The target was a stress-response A/B barrel domain-containing protein from Dothideomycetes.

Target sequence: MPKIVRLTFFKIGDKDTIQEVIGLYSTLAQDATKDGKQYIQLSQASAPYEDHRNQGYNLMARCVFDSLTDMEYFDQADEVHAGIKKQLMPKFEARPLIIYSDMQ

Starting nanobody, numbered sequentially along the chain: EVQLVESGGGVVQPGGSLRLSCAASGFTLSDYFTYWYRQAAGIERELIASIPGKSHKEYVDSVKGRFTISRDNSENTMYLQMNSLRAEDTGLYYCAAINDWTTPYDRPEYFDYWGQGTLVTVSS

Structure prediction before any mutation:
Amino acid sequence: MPKIVRLTFFKIGDKDTIQEVIGLYSTLAQDATKDGKQYIQLSQASAPYEDHRNQGYNLMARCVFDSLTDMEYFDQADEVHAGIKKQLMPKFEARPLIIYSDMQ
Amino acid sequence: EVQLVESGGGVVQPGGSLRLSCAASGFTLSDYFTYWYRQAAGIERELIASIPGKSHKEYVDSVKGRFTISRDNSENTMYLQMNSLRAEDTGLYYCAAINDWTTPYDRPEYFDYWGQGTLVTVSS
């Protein structure tokens, strides 16, 4: 079964928050568990190069999961991600863009 | 202890104006994505405007140019300024808030926090 690649693009005005999010995503795959086991295959975030084609997005995150079920757990149940969400909700200039697909 | 309370509804003639308020208590509104919905008799609630973040504002086509959404963080209150009102704008107006960017926001059944609604009637 194909893995799932999940991309999240953020619009965050505060530069300190951008660096903070990069740090939070860098440890996410180690810290997050499902039934006592790590389930996130890859987690990273980075600031893109400046380019007007970015359409105002200034931070991107990439996560890889074994299944859609694992991605749904990440979004709906994972406590480490829930902590990240609480921290970031007041920082967004606009709603993040979420795109995911089979990883070929 | 978490509440959203709408006010400012009433009866107005076509072409008139109303300003709705949505006061939040028990939480800080600026930590949330915030939304206005309306419901006419016999119809499902429809999204009309939102502030999904600090500054971005979204409107459905039927209200664009006539309605303005805003938020005053010092008053912990969201507003909907409604101008050039039409009969089809009649309905119950609800505010809602989401503290999660991963919840499907286009489905009202997923929102945890709703107000009770304020009635807007546009009649001649």
């Amino acid at each position: 079964m194909p893995k799932i690649v999940r991309l999240t693009f953020f619009k965050i005005g505060d530069k300190d928050t951008i660096q903070e999010v990069i740090g939070l995503y860098s440890t996410l795959a180690q810290d997050a568990t499902k039934d006592g086991k790590q389930y996130i295959q890859l987690s990273q975030a980075s600031a893109p190069y400046e380019d007007h084609r970015n359409q105002g997005y200034n931070l991107m995150a990439r996560c890889v999961f074994d299944s859609l079920t694992d991605m749904e757990y990440f979004d709906q149940a994972d406590e480490v991600h829930a902590g990240i969400k609480k921290q970031l909700m007041p920082k967004f200039e606009a709603r993040p863009l979420i795109i995911y697909s089979d990883m070929q | 202890e978490v509440q959203l309370v709408e006010s400012g509804g009433g009866v107005v003639q076509p072409g008139g104006s109303l300003r709705l308020s949505c006061a939040a208590s028990g939480f800080t509104l600026s930590d949330y994505f915030t939304y206005w919905y309306r419901q006419a008799a016999g119809i499902e609630r429809e999204l009309i405007a939102s502030i999904p973040g600090k500054s971005h504002k979204e409107y459905v086509d039927s209200v664009k140019g006539r309605f303005t959404i805003s938020r005053d963080n010092s008053e912990n209150t969201m507003y909907l300024q409604m101008n050039s009102l039409r009969a089809e704008d009649t309905g119950l107006y609800y505010c809602a808030a989401i503290n999660d960017w991963t919840t499907p926001y286009d489905r009202p059944e997923y929102f945890d926090y709703w107000g009770q609604g304020t009635l807007v009637t546009v009649s001649s």

All structures and effects on binding described here were inferred by computation, and none was observed experimentally.

The first variant, T103V in CDR3, scored above the starting design. Neither threonine nor the similarly shaped, nonpolar valine made a lasting contact with the target, and binder Lys54 lost its backbone hydrogen bond to target Glu93. The contacts therefore did not explain the gain, but this variant became the incumbent, the design on which the next was built.

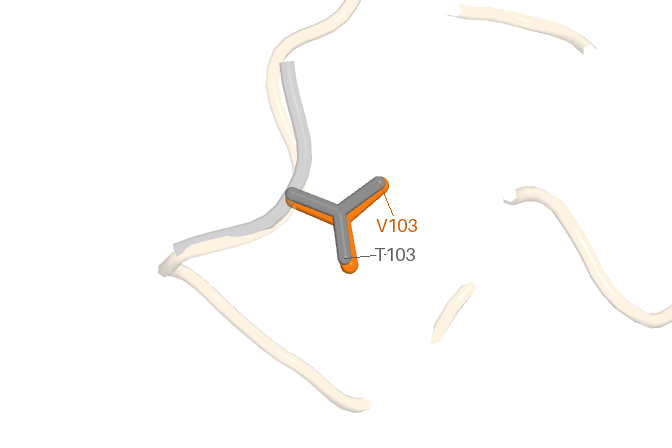
T103V, with the old side chain in gray and the new in orange; target residues, blue in other close-ups, are too distant to be drawn. Throughout, dashed lines are the polar contacts of just the one model drawn; some don't hold up in repeat predictions, and the text doesn't count them.

H56G, in CDR2, was predicted to improve binding and was kept. The histidine had rested against target Ala94, whereas glycine formed a backbone hydrogen bond with target Glu93. Binder Lys54 regained its bond to Glu93, binder Ser55 added one to that residue's backbone, and binder Glu58 settled against target Arg95. Glycine's conformational freedom probably let CDR2 lie more closely along this target loop.

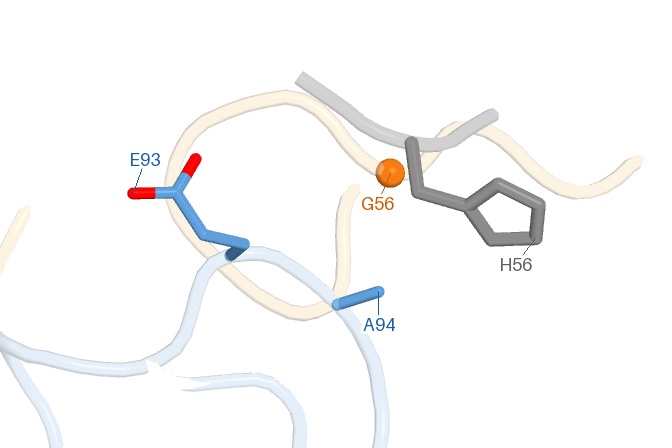
H56G beside target Glu93 and Ala94.

W101Y, in CDR3, outperformed the incumbent in silico and replaced it. Tryptophan had occupied a largely hydrophobic pocket formed by target Phe10, Lys85, Leu88, Met89, Phe92 and Pro96. Tyrosine preserved those contacts and also reached target Ile98, suggesting that the smaller aromatic ring fitted the pocket better.

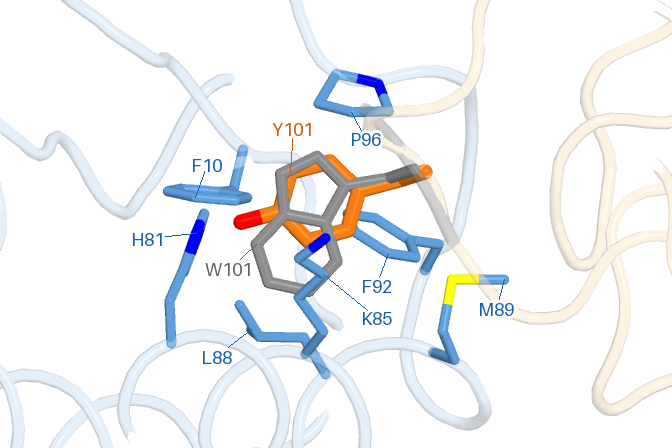
W101Y among target Phe10, His81, Lys85, Leu88, Met89, Phe92 and Pro96.

With F33I, in CDR1, the modelled interface deteriorated sharply. Phenylalanine had lain against target Met89, Phe92 and Pro96; isoleucine retained only Met89 of these and met target Arg95 instead. Binder Tyr35 and Pro52 lost their hydrogen bonds to Arg95, although binder Gly53 gained one. The shorter, branched side chain apparently could not cover the hydrophobic patch as the flat ring had.

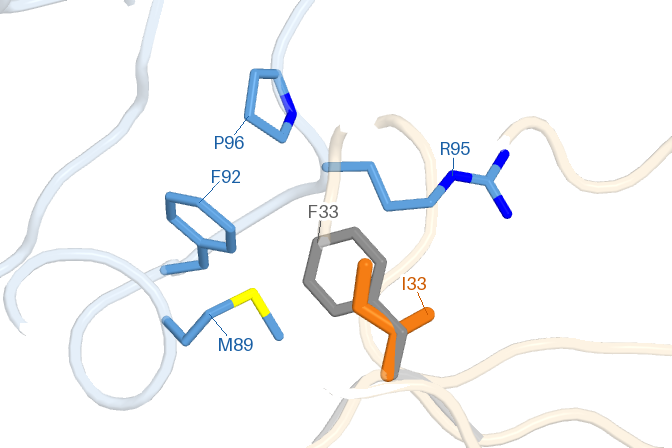
F33I with target Met89, Phe92, Arg95 and Pro96.

S50R+I98Y, spanning CDR2 and CDR3, scored far below the incumbent. Binder Ser50 had hydrogen-bonded to target Arg95, and binder Ile98 had grazed target Met89. The variant could not be placed reliably on the target, so its contacts were unknown. An arginine next to Arg95 might have caused repulsion and crowding, but neither substitution was tested alone.

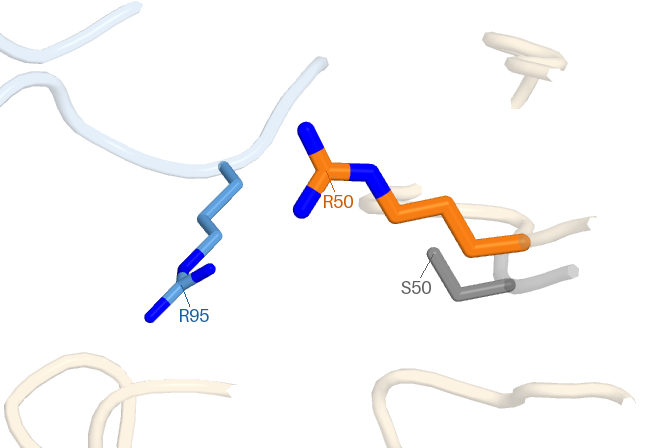
S50R, from the S50R+I98Y variant, beside target Arg95.

Y105A, in CDR3, scored about level with the incumbent and was not retained. Removing the ring ended a marginal contact with target Arg95, while binder Tyr101 gained a hydrogen bond to target His81. Either the ring had contributed little or the two changes offset each other.

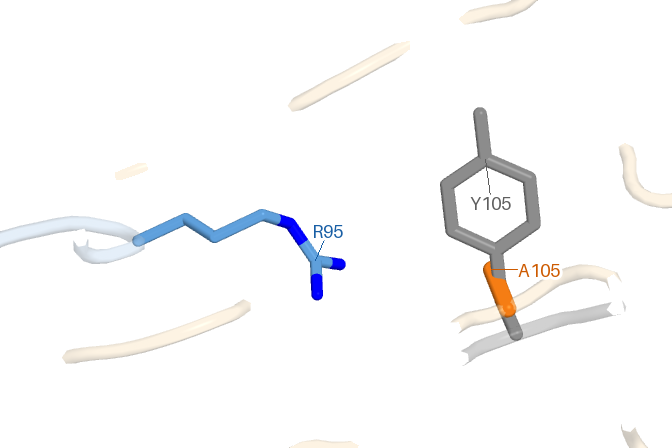
Y105A near target Arg95.

Y110L, also in CDR3, left predicted binding essentially unchanged, and the incumbent stood. Tyrosine and leucine each only brushed target Gln76, so this peripheral position seemed to offer little means of distinguishing them.

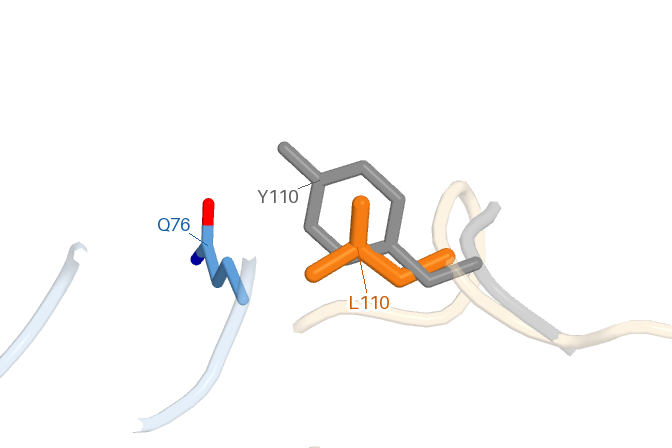
Y110L near target Gln76.

Y101E underperformed the incumbent in silico by a wide margin. Glutamate still touched target Lys85, Phe92 and Pro96 but gave up target Phe10, Leu88, Met89 and Ile98. In CDR2, binder Lys54 and Ser55 also lost their hydrogen bonds to target Glu93. Placing a carboxylate in a hydrophobic pocket was probably costly, even with a lysine at its rim.

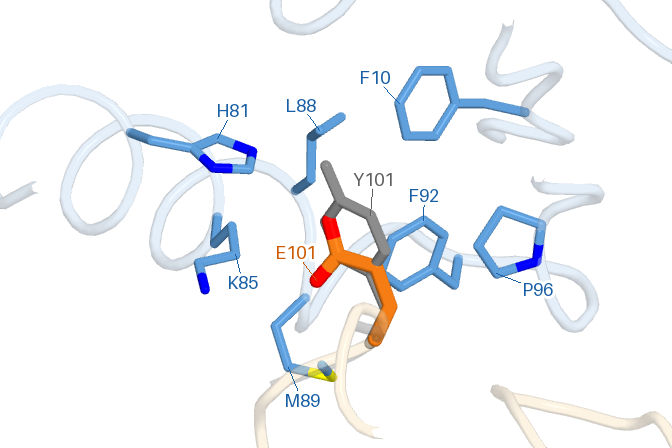
Y101E among target Phe10, His81, Lys85, Leu88, Met89, Phe92 and Pro96.

At the neighbouring CDR3 position, T102K was predicted to impair binding severely. Threonine had sat against target Asp75 and Lys85 and hydrogen-bonded to the latter. The new lysine touched target Asp75 and Ile98 but no longer engaged Lys85. A long, positive side chain presumably suited this spot poorly, since it could not accept a hydrogen bond and brought like charges together.

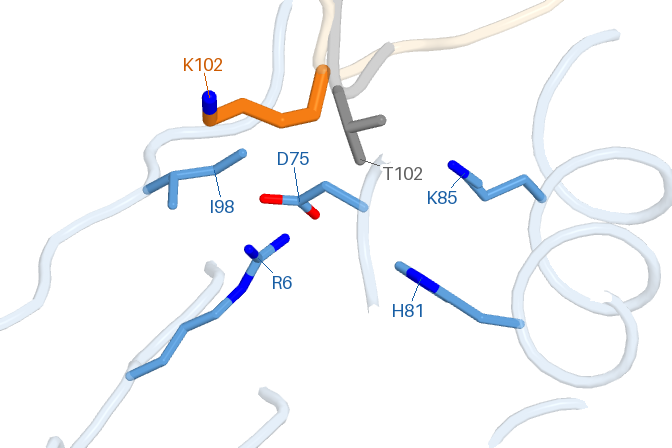
T102K with target Arg6, Asp75, His81, Lys85 and Ile98.

Y101P scored far below the incumbent. Proline kept contact with target Lys85, Met89, Phe92 and Pro96 but, unlike tyrosine, missed target Phe10, Leu88 and Ile98. The bonds from binder Lys54 and Ser55 to target Glu93 again disappeared. A nonpolar residue without the aromatic ring's reach seemed insufficient, and proline may also have distorted the CDR3 backbone.

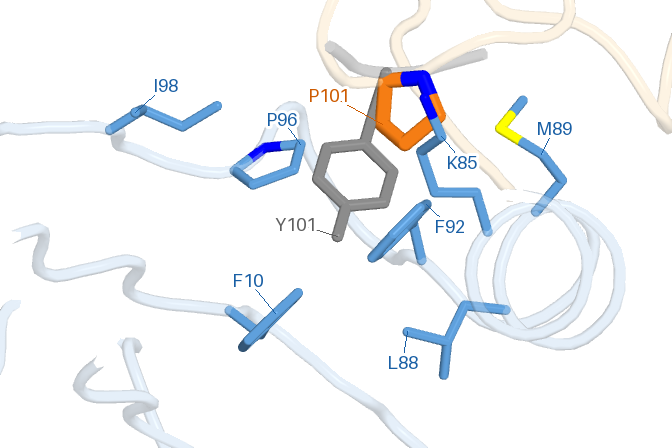
Y101P among target Phe10, Lys85, Leu88, Met89, Phe92, Pro96 and Ile98.

D31W, in CDR1, made no appreciable difference in silico and was set aside. Aspartate had skimmed target Met89 and Pro90, while tryptophan leaned more fully on Pro90. Extra contact at this edge of the site appeared to be worth little.

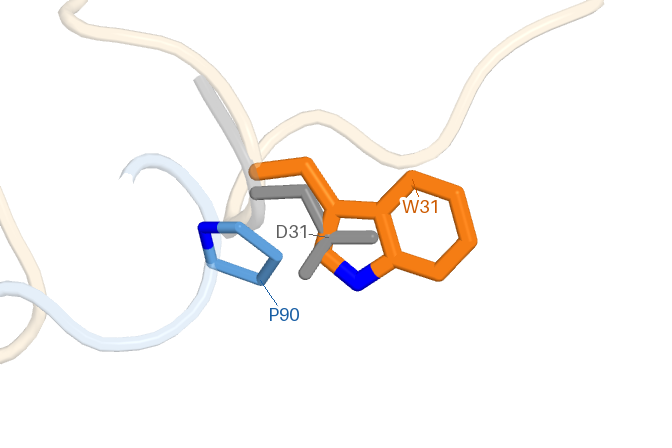
D31W beside target Pro90.

With P52F, in CDR2, the modelled interface neither improved nor deteriorated appreciably, and proline stayed. Phenylalanine contacted target Ala94 as well as Arg95, but lacked proline's backbone hydrogen bond to Arg95. Binder Lys54 and Ser55 exchanged their backbone pairing with target Glu93 for bonds to target Pro90 and Phe92, respectively. The loop seemed to have found a different, comparably good alignment.

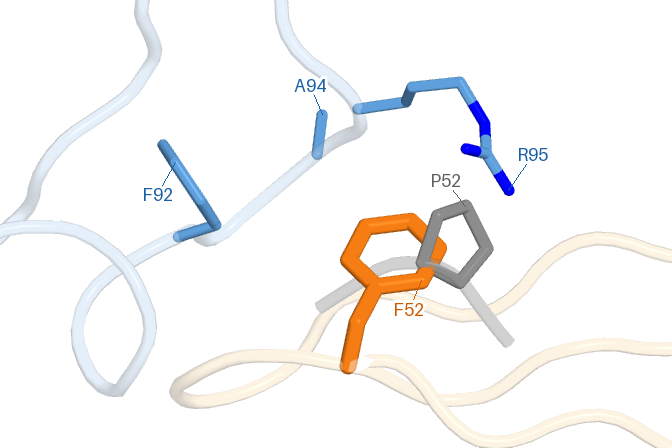
P52F with target Phe92, Ala94 and Arg95.

S55T+K57R, both in CDR2, outperformed the incumbent in silico, and the pair was carried forward. Thr55 made the same hydrogen bonds to the backbone of target Glu93 as serine had, and neither lysine nor arginine at binder position 57 engaged the target consistently. The contacts left the gain unexplained. The branched threonine might have steadied the loop, but the effects of the two substitutions could not be separated.

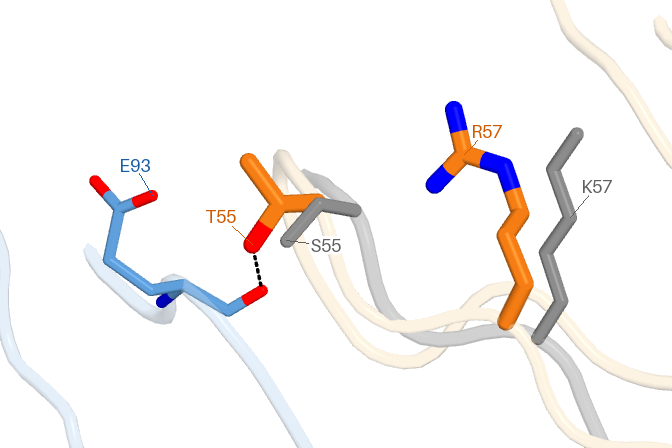
S55T+K57R with target Glu93.

D31Q scored on a par with the new incumbent and was not adopted. Glutamine, like aspartate, made only glancing contact with target Met89 and Pro90. Together with the tryptophan variant, this suggested that neither charge nor size mattered much at this CDR1 position.

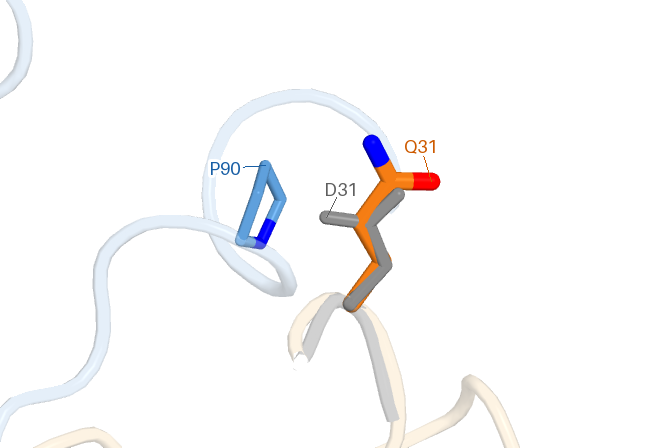
D31Q beside target Pro90.

Y101F was predicted to leave binding about the same, so tyrosine remained. Phenylalanine reproduced all of tyrosine's contacts in the pocket, including the one with target Ile98. The hydroxyl thus looked dispensable, and the earlier advantage over tryptophan most likely came from the size and shape of the ring.

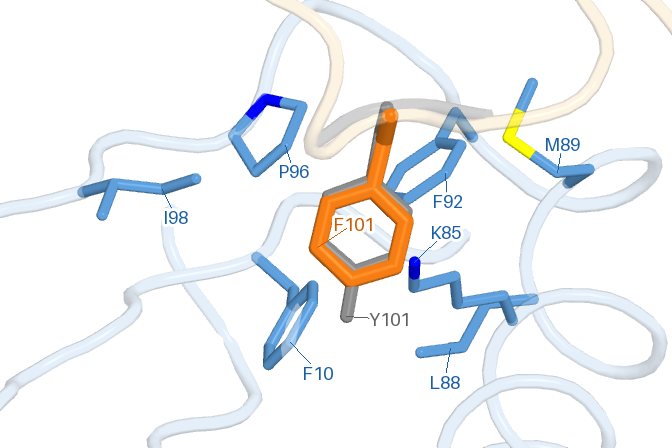
Y101F among target Phe10, Lys85, Leu88, Met89, Phe92, Pro96 and Ile98.

G53A, in CDR2, made the modelled interface deteriorate markedly. Glycine had only lightly touched target Phe92, Glu93 and Ala94, whereas alanine pressed against them. Binder Pro52 lost its backbone hydrogen bond to target Arg95, and binder Lys54 lost both its bond and its packing with target Glu93. The added methyl probably acted as a wedge between the two backbones, or disfavoured a turn that glycine allowed.

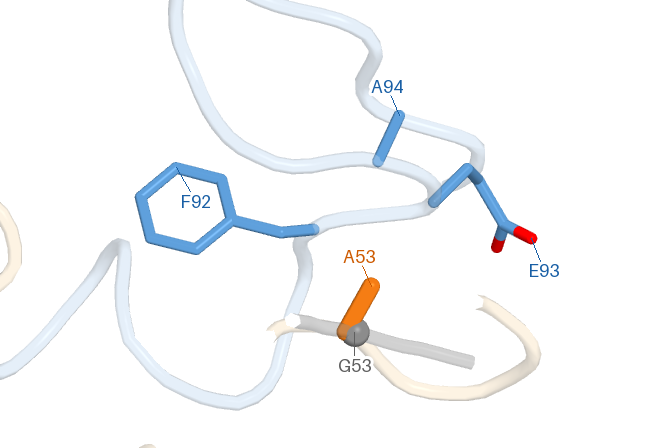
G53A with target Phe92, Glu93 and Ala94.

The best design overall carried S55T+H56G+K57R+W101Y+T103V. It scored far above the starting nanobody, and its interface was predicted with confidence.

Final sequence: EVQLVESGGGVVQPGGSLRLSCAASGFTLSDYFTYWYRQAAGIERELIASIPGKTGREYVDSVKGRFTISRDNSENTMYLQMNSLRAEDTGLYYCAAINDYTVPYDRPEYFDYWGQGTLVTVSS

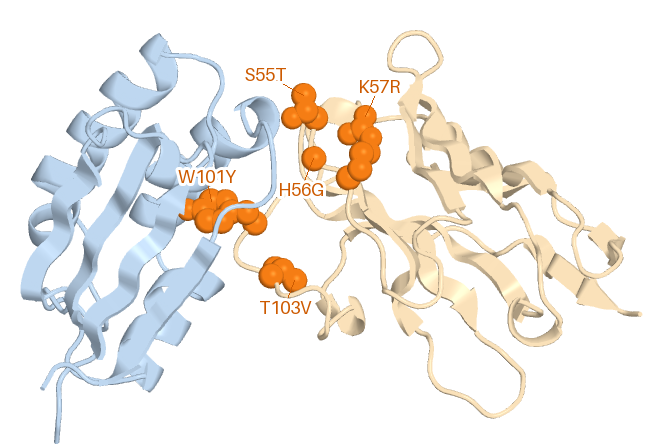
The final complex, with the target in pale blue, the binder in pale orange and the side chains that differ from the start as orange spheres.

Against this target, the predictions favoured a binder that combined aromatic packing with close backbone pairing. Binder position 101 did best with a single aromatic ring, tyrosine or phenylalanine, in the pocket lined by target Phe10, Leu88, Met89, Phe92, Pro96 and Ile98. Binder Phe33 covered the adjoining hydrophobic surface. In CDR2, the models preferred glycine at 53 and 56, with the backbone of residues 52 to 56 hydrogen-bonded along the target loop from Phe92 to Arg95. They also favoured binder Val103 and the pair Thr55 and Arg57, for reasons the contacts did not reveal.

Around this core, the best model met the target's positive charges with acidic and hydroxyl side chains. Binder Asp100 and Thr102 engaged target Lys85, while binder Glu58, Tyr35 and Ser50 engaged target Arg95, although of these only Thr102 was varied alone. Binder positions 31, 52, 105 and 110 tolerated the substitutions tried, without benefit. The predictions argued against replacing the binder's aromatic rings at 33 or 101 with nonaromatic residues, adding even a methyl at 53, placing lysine at 102, or combining arginine at 50 with tyrosine at 98.